# Tuning a minibinder against a family 2 glycosyltransferase

The starting design was an 86-residue minibinder directed at a glycosyltransferase family 2 protein from *Phocaeicola coprocola*. The target sequence may represent one domain of that protein.

Target: MKLSIIVPMCNSEKYIRTCLDSLVKQDLCIDDYEIIIINYGSSDNSEEIVKEYMKQYPQILLYSQENGGQSKARNKGISLARGQYVCLVHSPYN

Starting design: MKKYKALVPYEENGKRKEKLIKADTFLEMIKEIMKYPGLLFAPIREPEKGKINAQIFPKDSDFIPLDDKEVQKILEEAYEIFLKEE

The predicted pose of the binder on its target:
Amino acid sequence: MKLSIIVPMCNSEKYIRTCLDSLVKQDLCIDDYEIIIINYGSSDNSEEIVKEYMKQYPQILLYSQENGGQSKARNKGISLARGQYVCLVHSPYN
Amino acid sequence: MKKYKALVPYEENGKRKEKLIKADTFLEMIKEIMKYPGLLFAPIREPEKGKINAQIFPKDSDFIPLDDKEVQKILEEAYEIFLKEE
Repeated sequence: MKLSIIVPMCNSEKYIRTCLDSLVKQDLCIDDYEIIIINYGSSDNSEEIVKEYMKQYPQILLYSQENGGQSKARNKGISLARGQYVCLVHSPYN
Repeated sequence: MKKYKALVPYEENGKRKEKLIKADTFLEMIKEIMKYPGLLFAPIREPEKGKINAQIFPKDSDFIPLDDKEVQKILEEAYEIFLKEE
């Protein structure tokens, strides 16, 4: 495992498709990277959208937790990461 | 046109240096950044809509990830540098 991409997610239904489309790419071997989505208390369609992508993209992993803030979600994602490199995606850019 | 830009700090002959990297896709950008041994931190910006901001670092590093506002500020400053070099 070379790369773990961490995506903290809370109420991101308007952004998460664009984000995932950018992350699901043919140039890396599926065994070389993982996408770890940390859903922390979403009440919109965010989780459902991620589950749709998981049907096609087995490198996407979904973990759900209560909303304890973005920093806790990022730390959870980093603790789960198996990659040599961690890529932390910043959702407020949207 | 290149969609993603990153200013990648690295070390060569004991000196801190930086390299401007451009790529058409996010994952291509990641692959290019990962070629630099001694990577400490690399912010990544998409210049068009779909505006992914990210930071990449070695898992076993002592790097403490920056918050979203700090990353955005660094990218805005670095983006002006990138424009001047184009």

Binder strand 4 lay alongside a target strand, with N53, Q55 and F57 making backbone hydrogen bonds to target H90, L88 and V86, respectively. From binder helix 1, F26, L27, I30 and M34 covered a largely hydrophobic surface that included target L3, I5, L23, L28 and Y85. On binder helix 2, D68 and V71 met target H90.

All structures here were computed, and every verdict on binding is a prediction from a modelled interface, not a measurement. Each mutant was made from the baseline, the best design up to that point, and compared with it. Residues belong to the binder unless marked as the target's.

## 1. I52L + A54Q

Predicted affinity was far lower. Loop residue I52 had grazed target C19, S22 and V89, while A54 lay lightly against the target stretch from C87 to H90. The mutant could not be placed reliably. Glutamine may be too bulky for position 54, though the two substitutions were not tested separately.

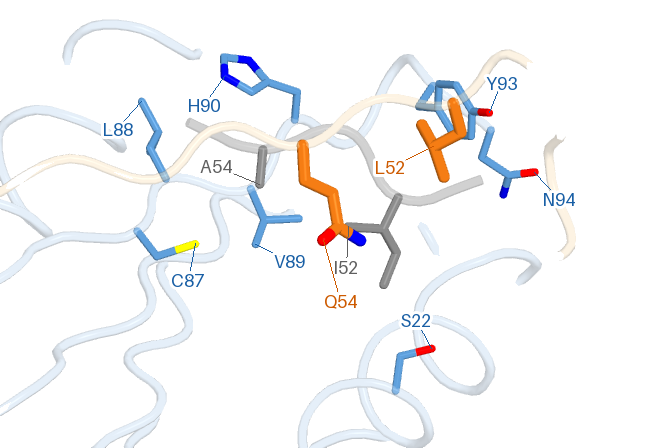
I52L + A54Q, laid onto the earlier pose near target S22 and C87 to H90, with old side chains gray, new ones orange and target residues blue. Throughout, dashed lines are the polar contacts of just the one model drawn; the text follows the consensus of the predictions, so the two can differ.

## 2. M34Y + F57I

This pair was predicted to destabilize the complex severely. M34 had rested on target Y85, and F57 had both paired with and packed against target V86. No trustworthy arrangement emerged for the mutant. A rigid tyrosine might crowd the helix contact, or isoleucine might cover the strand less well than an aromatic ring.

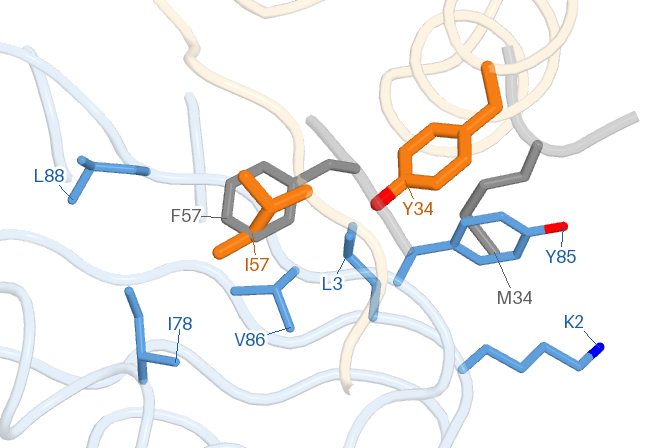
M34Y + F57I with target K2, L3, Y85, V86 and L88.

## 3. Q72H

Predicted affinity was essentially unchanged, and the baseline was kept. Q72, in helix 2, had no persistent partner, whereas histidine reached target N94. An added contact at the very end of the target chain apparently counted for little.

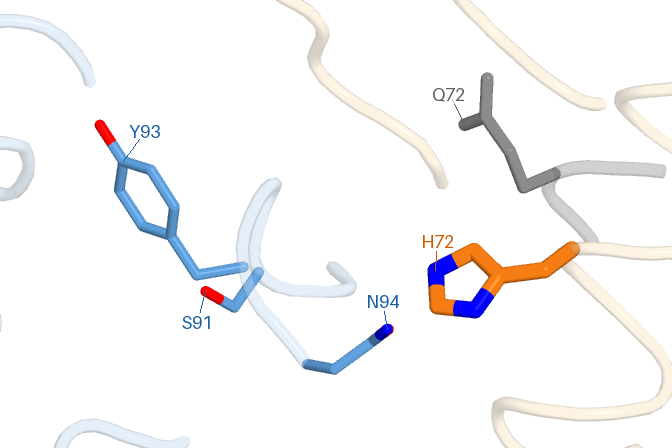
Q72H beside target S91, Y93 and N94.

## 4. N53K + L66N

The modelled interface improved, and this mutant became the baseline. K53 preserved the backbone pairing with target H90 and added a hydrogen bond to target S22. In the loop, L66's backbone bond to target R74 gave way to glancing contacts between N66 and target S71 and N75. Packing also loosened between P58 and target Y85, and between V71 and target H90. Lysine's longer reach is a plausible source of the gain, but neither substitution was isolated.

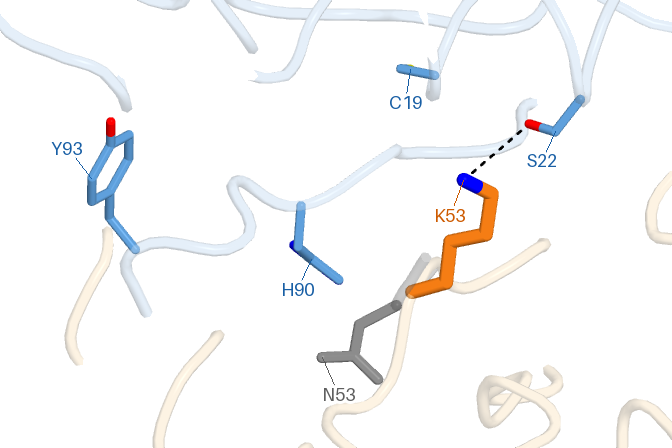
N53K with target C19, S22, H90 and Y93.

## 5. L27F + L39R

The result was a much poorer predicted binder. In the baseline, L27 nestled against target L23, Q26 and Y33, and loop residue L39 against target Y85. The mutant had no dependable pose to inspect. Either a bulky ring at 27 or a charge at 39 could have disturbed this packing.

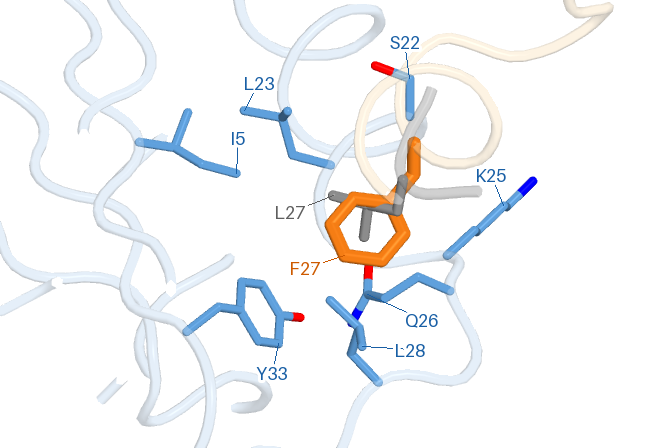
L27F among target I5, L23, Q26, L28 and Y33.

## 6. V71E

Predicted affinity was lower. V71, in helix 2, had only brushed target R74 and H90, and glutamate made no lasting contact, even with that arginine. Placing an acid near a base did not produce a salt bridge, and the unpaired charge may have been a liability.

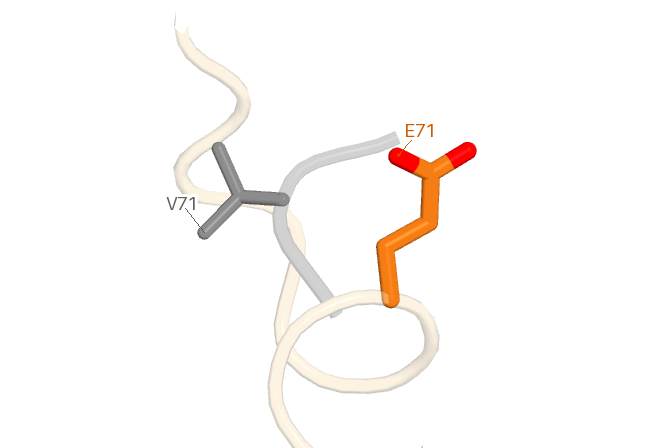
V71E, with the old binder laid onto the new pose and no target residue near enough to draw.

## 7. I30L

This substitution was predicted to stabilize the complex and was carried forward. I30 had packed against target L3; leucine kept that contact and also reached target C87. One helical turn away, M34 gained packing against target K2 and L3. The two isomers have the same size, so the benefit probably came from shape: leucine branches farther from the backbone.

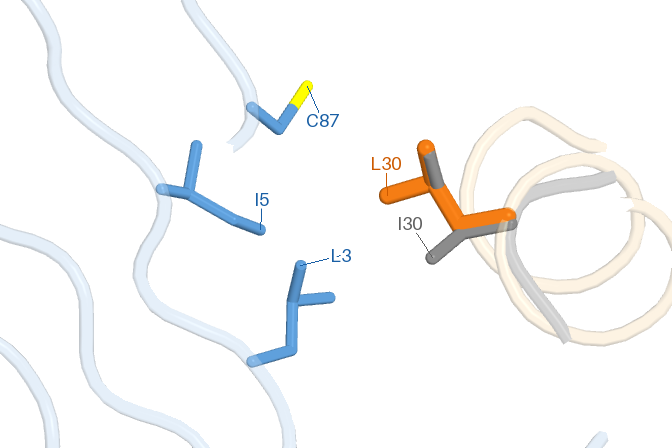
I30L facing target L3, I5 and C87.

## 8. L27Y + D68E

The modelled interface deteriorated sharply. Tyrosine kept position 27's contact with target Q26 but exchanged hydrophobic target L23 for target D27, and L30 lost target C87. D68 had hydrogen-bonded to target S71 and formed a salt bridge with target R74; the longer glutamate scarcely met either. Both the nonpolar and polar patches suffered, so either substitution could be responsible.

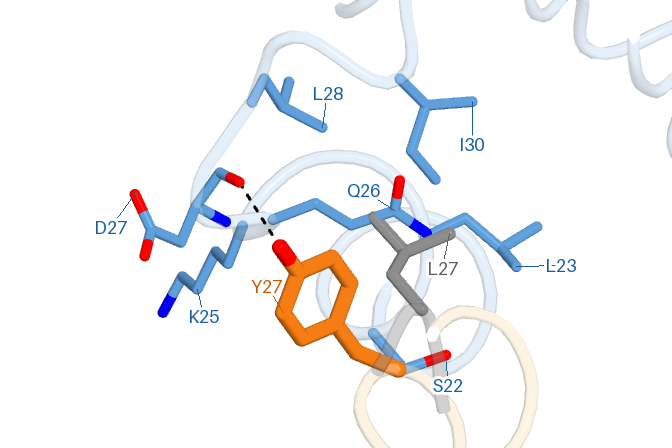
L27Y near target L23, Q26, D27 and L28.

## 9. K31M + K51L

Predicted affinity fell steeply. In helix 1, methionine lay against target L28 just as lysine had. Loop residue K51, however, had hydrogen-bonded to the backbone of target P92, and leucine found no stable partner. That loss may have contributed, and renewed packing of P58 on target Y85 did not rescue the pair.

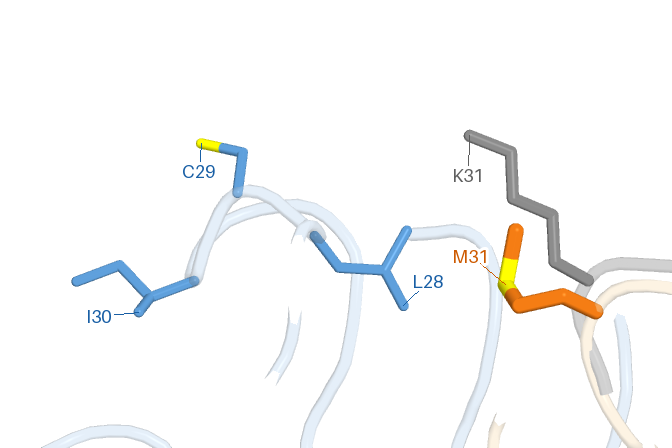
K31M beside target L28, C29 and I30.

## 10. K31Q + F57M

This was about as good a predicted binder as the baseline, which stayed. Q31 traded target L28 for a hydrogen bond to the backbone of target C29 and packing on target I30. M57 retained the backbone pairing with target V86 and, like F57 in this baseline, covered target L88, suggesting that a long, flexible hydrophobe can stand in for the ring. Elsewhere, K59 gained packing on target A81, while Q55 lost its bond to target H90.

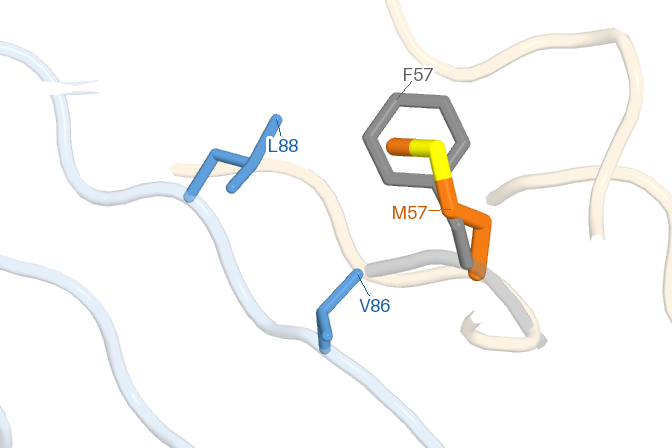
F57M with target V86 and L88.

## 11. T25H + Q55R

The modelled interface was neither clearly better nor worse, so neither substitution was kept. Loop position 25 went from no regular contact to a faint one with target L28. R55 maintained the backbone pairing with target L88, but gave up the hydrogen bond to target H90 and brought its positive charge near target R74. The contacts do not explain why this cost so little.

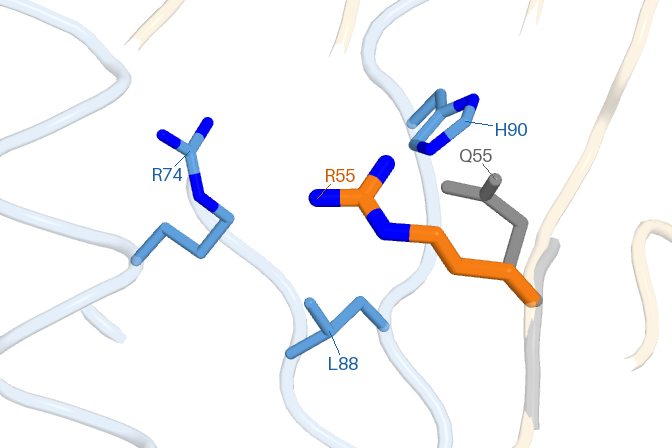
Q55R near target R74, L88 and H90.

## 12. K31T + P58D

These substitutions were predicted to destabilize the complex greatly. The short threonine hardly reached target L28, against which K31 had packed. D58 looked better connected than proline, bonding to target Q84 and packing on target Y85, and D60 also gained a bond to target Q84. Lost helix packing or the cost of partly burying an acid may have outweighed those additions.

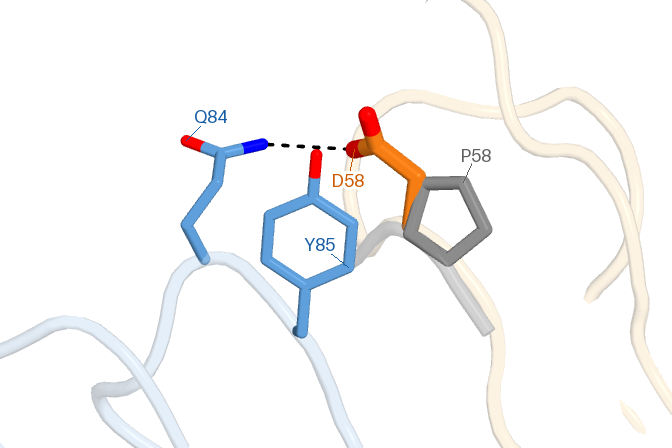
P58D beside target Q84 and Y85.

## 13. K53E + I56P

Predicted affinity dropped far below the baseline's. K53 had bonded to target S22 and H90, and I56 had packed against target Y85 and C87; the mutant's placement was uncertain. Proline lacks a backbone NH and fits poorly within a strand, so it may have disrupted the pairing, although the charge reversal at 53 could also have mattered.

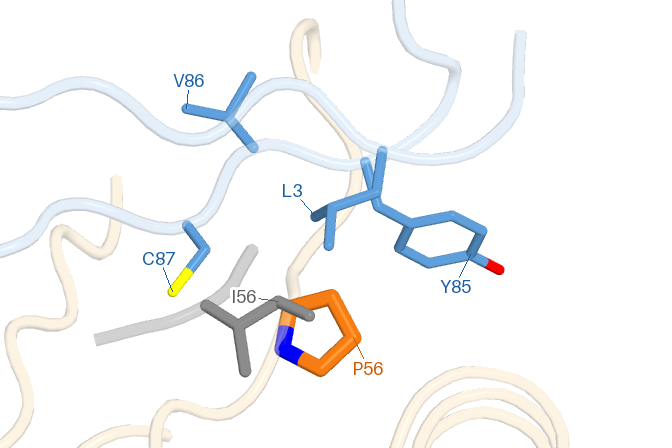
I56P with target L3, Y85, V86 and C87.

## 14. E28L + F57V

A far poorer predicted binder resulted. The new leucine in helix 1 reached target L28, where glutamate had made no consistent contact. V57 held the backbone bond to target V86 but no longer covered target L88. Q55 shifted onto target L88 and lost its bond to target H90, which V71 and L75 now contacted. Both mutants with a β-branched residue at 57 fared badly, hinting that reach matters there, but each carried a second substitution.

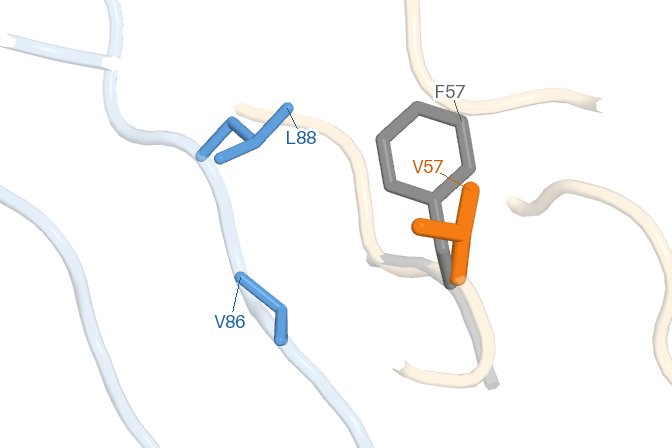
F57V with target V86 and L88.

## 15. L30T + E46I

The modelled interface deteriorated markedly. Threonine still met target L3 but lost target C87, despite gains elsewhere between Q55 and target H90 and between P58 and target Y85. Loop position 46 had no sustained contact in either form. The smaller, more polar residue at 30 is thus the likelier cause, though an indirect effect of E46I remains possible.

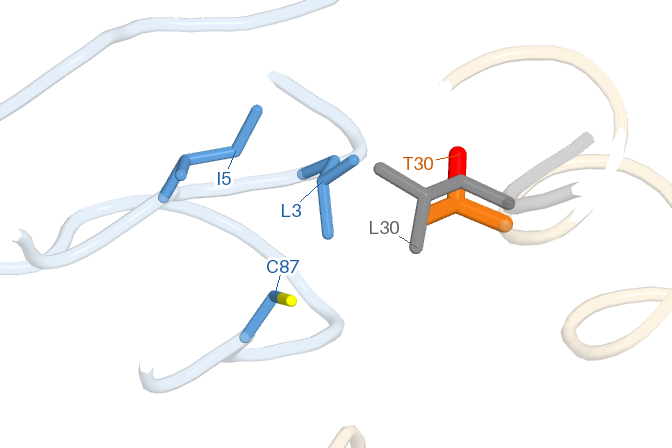
L30T facing target L3, I5 and C87.

## 16. K51R + Q55V

Predicted affinity barely moved, and the baseline stood. R51 packed against target P92 instead of bonding to its backbone. V55 kept the strand pairing with target L88 without the bond to target H90, and P58 settled onto target Y85. Added packing may have offset the lost hydrogen bonds.

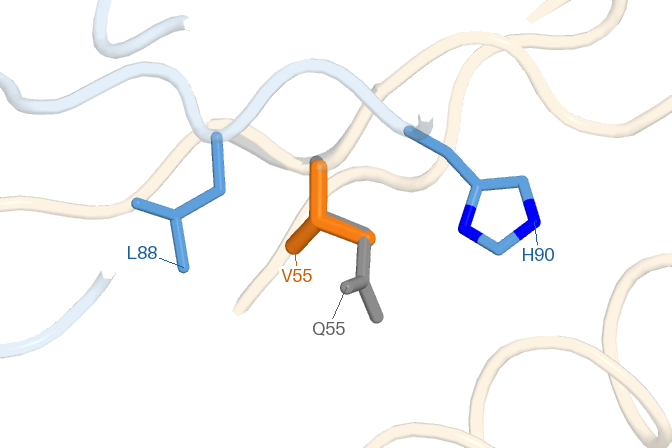
Q55V beside target L88 and H90.

## 17. L27M + Q55T

Predicted affinity was much higher, and both substitutions were kept. M27 retained target L23 and Q26 and extended to target I5 and Y33, plausibly because an unbranched chain can thread between them. T55 preserved the pairing with target L88 and a hydrogen bond to target H90, while also engaging that histidine through its own backbone; threonine generally suits strands, too. In helix 2, D68 gained a bond to target Q70, V71 packed against target R74, and L75 against target H90. The credit cannot be divided between the substitutions.

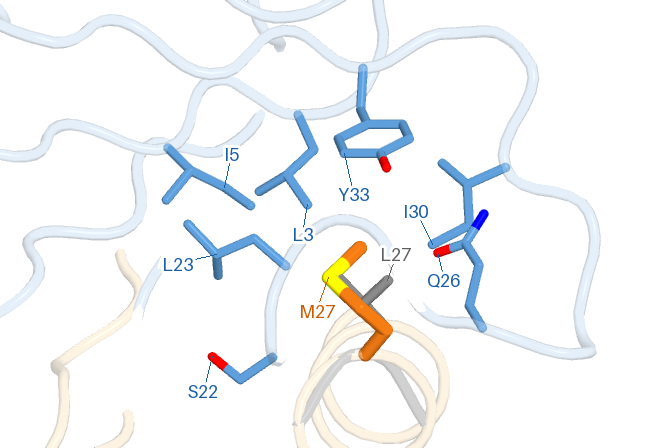
L27M among target I5, L23, Q26 and Y33.

## The final design

Mutant 17 was the best overall and a far better predicted binder than the start, with a confidently modelled interface. It carried L27M + I30L + N53K + Q55T + L66N.

Final design: MKKYKALVPYEENGKRKEKLIKADTFMEMLKEIMKYPGLLFAPIREPEKGKIKATIFPKDSDFIPNDDKEVQKILEEAYEIFLKEE

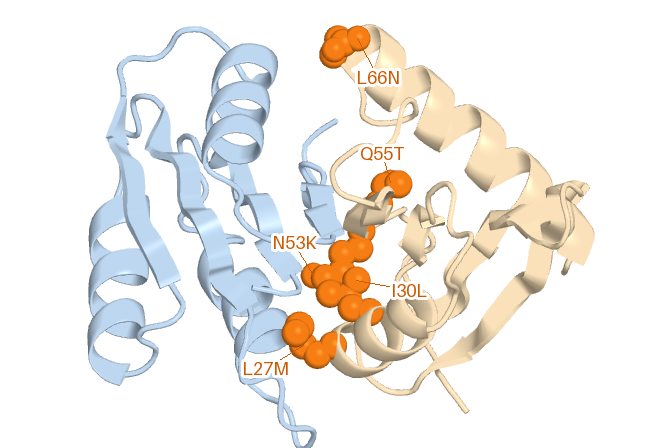
The final complex, with the target pale blue, the binder pale orange and side chains that differ from the start as orange spheres.

## What this target wants from a binder

The predictions favored an intact binder strand from 53 to 57, paired with target V86, L88 and H90. The preferred version had lysine at 53 reaching target S22, a small residue at 54, threonine at the otherwise tolerant position 55, isoleucine at 56, and phenylalanine or methionine at 57.

On helix 1, they favored aliphatic side chains fitted to the surface around target L3, I5, L23 and Y85: methionine at 27 and 34, and leucine at 30, the only gain traced to a single substitution. Polar support came from D68 at target S71 and R74, and from K51 at target P92.

The predictions disfavored glutamate at 71. On the weaker evidence of paired substitutions, they also argued against aromatic rings at 27 or 34, threonine at 30, leucine at 51, proline at 56, β-branched residues at 57, new charges at 39 or 58 beside target Y85, and a longer acid at 68.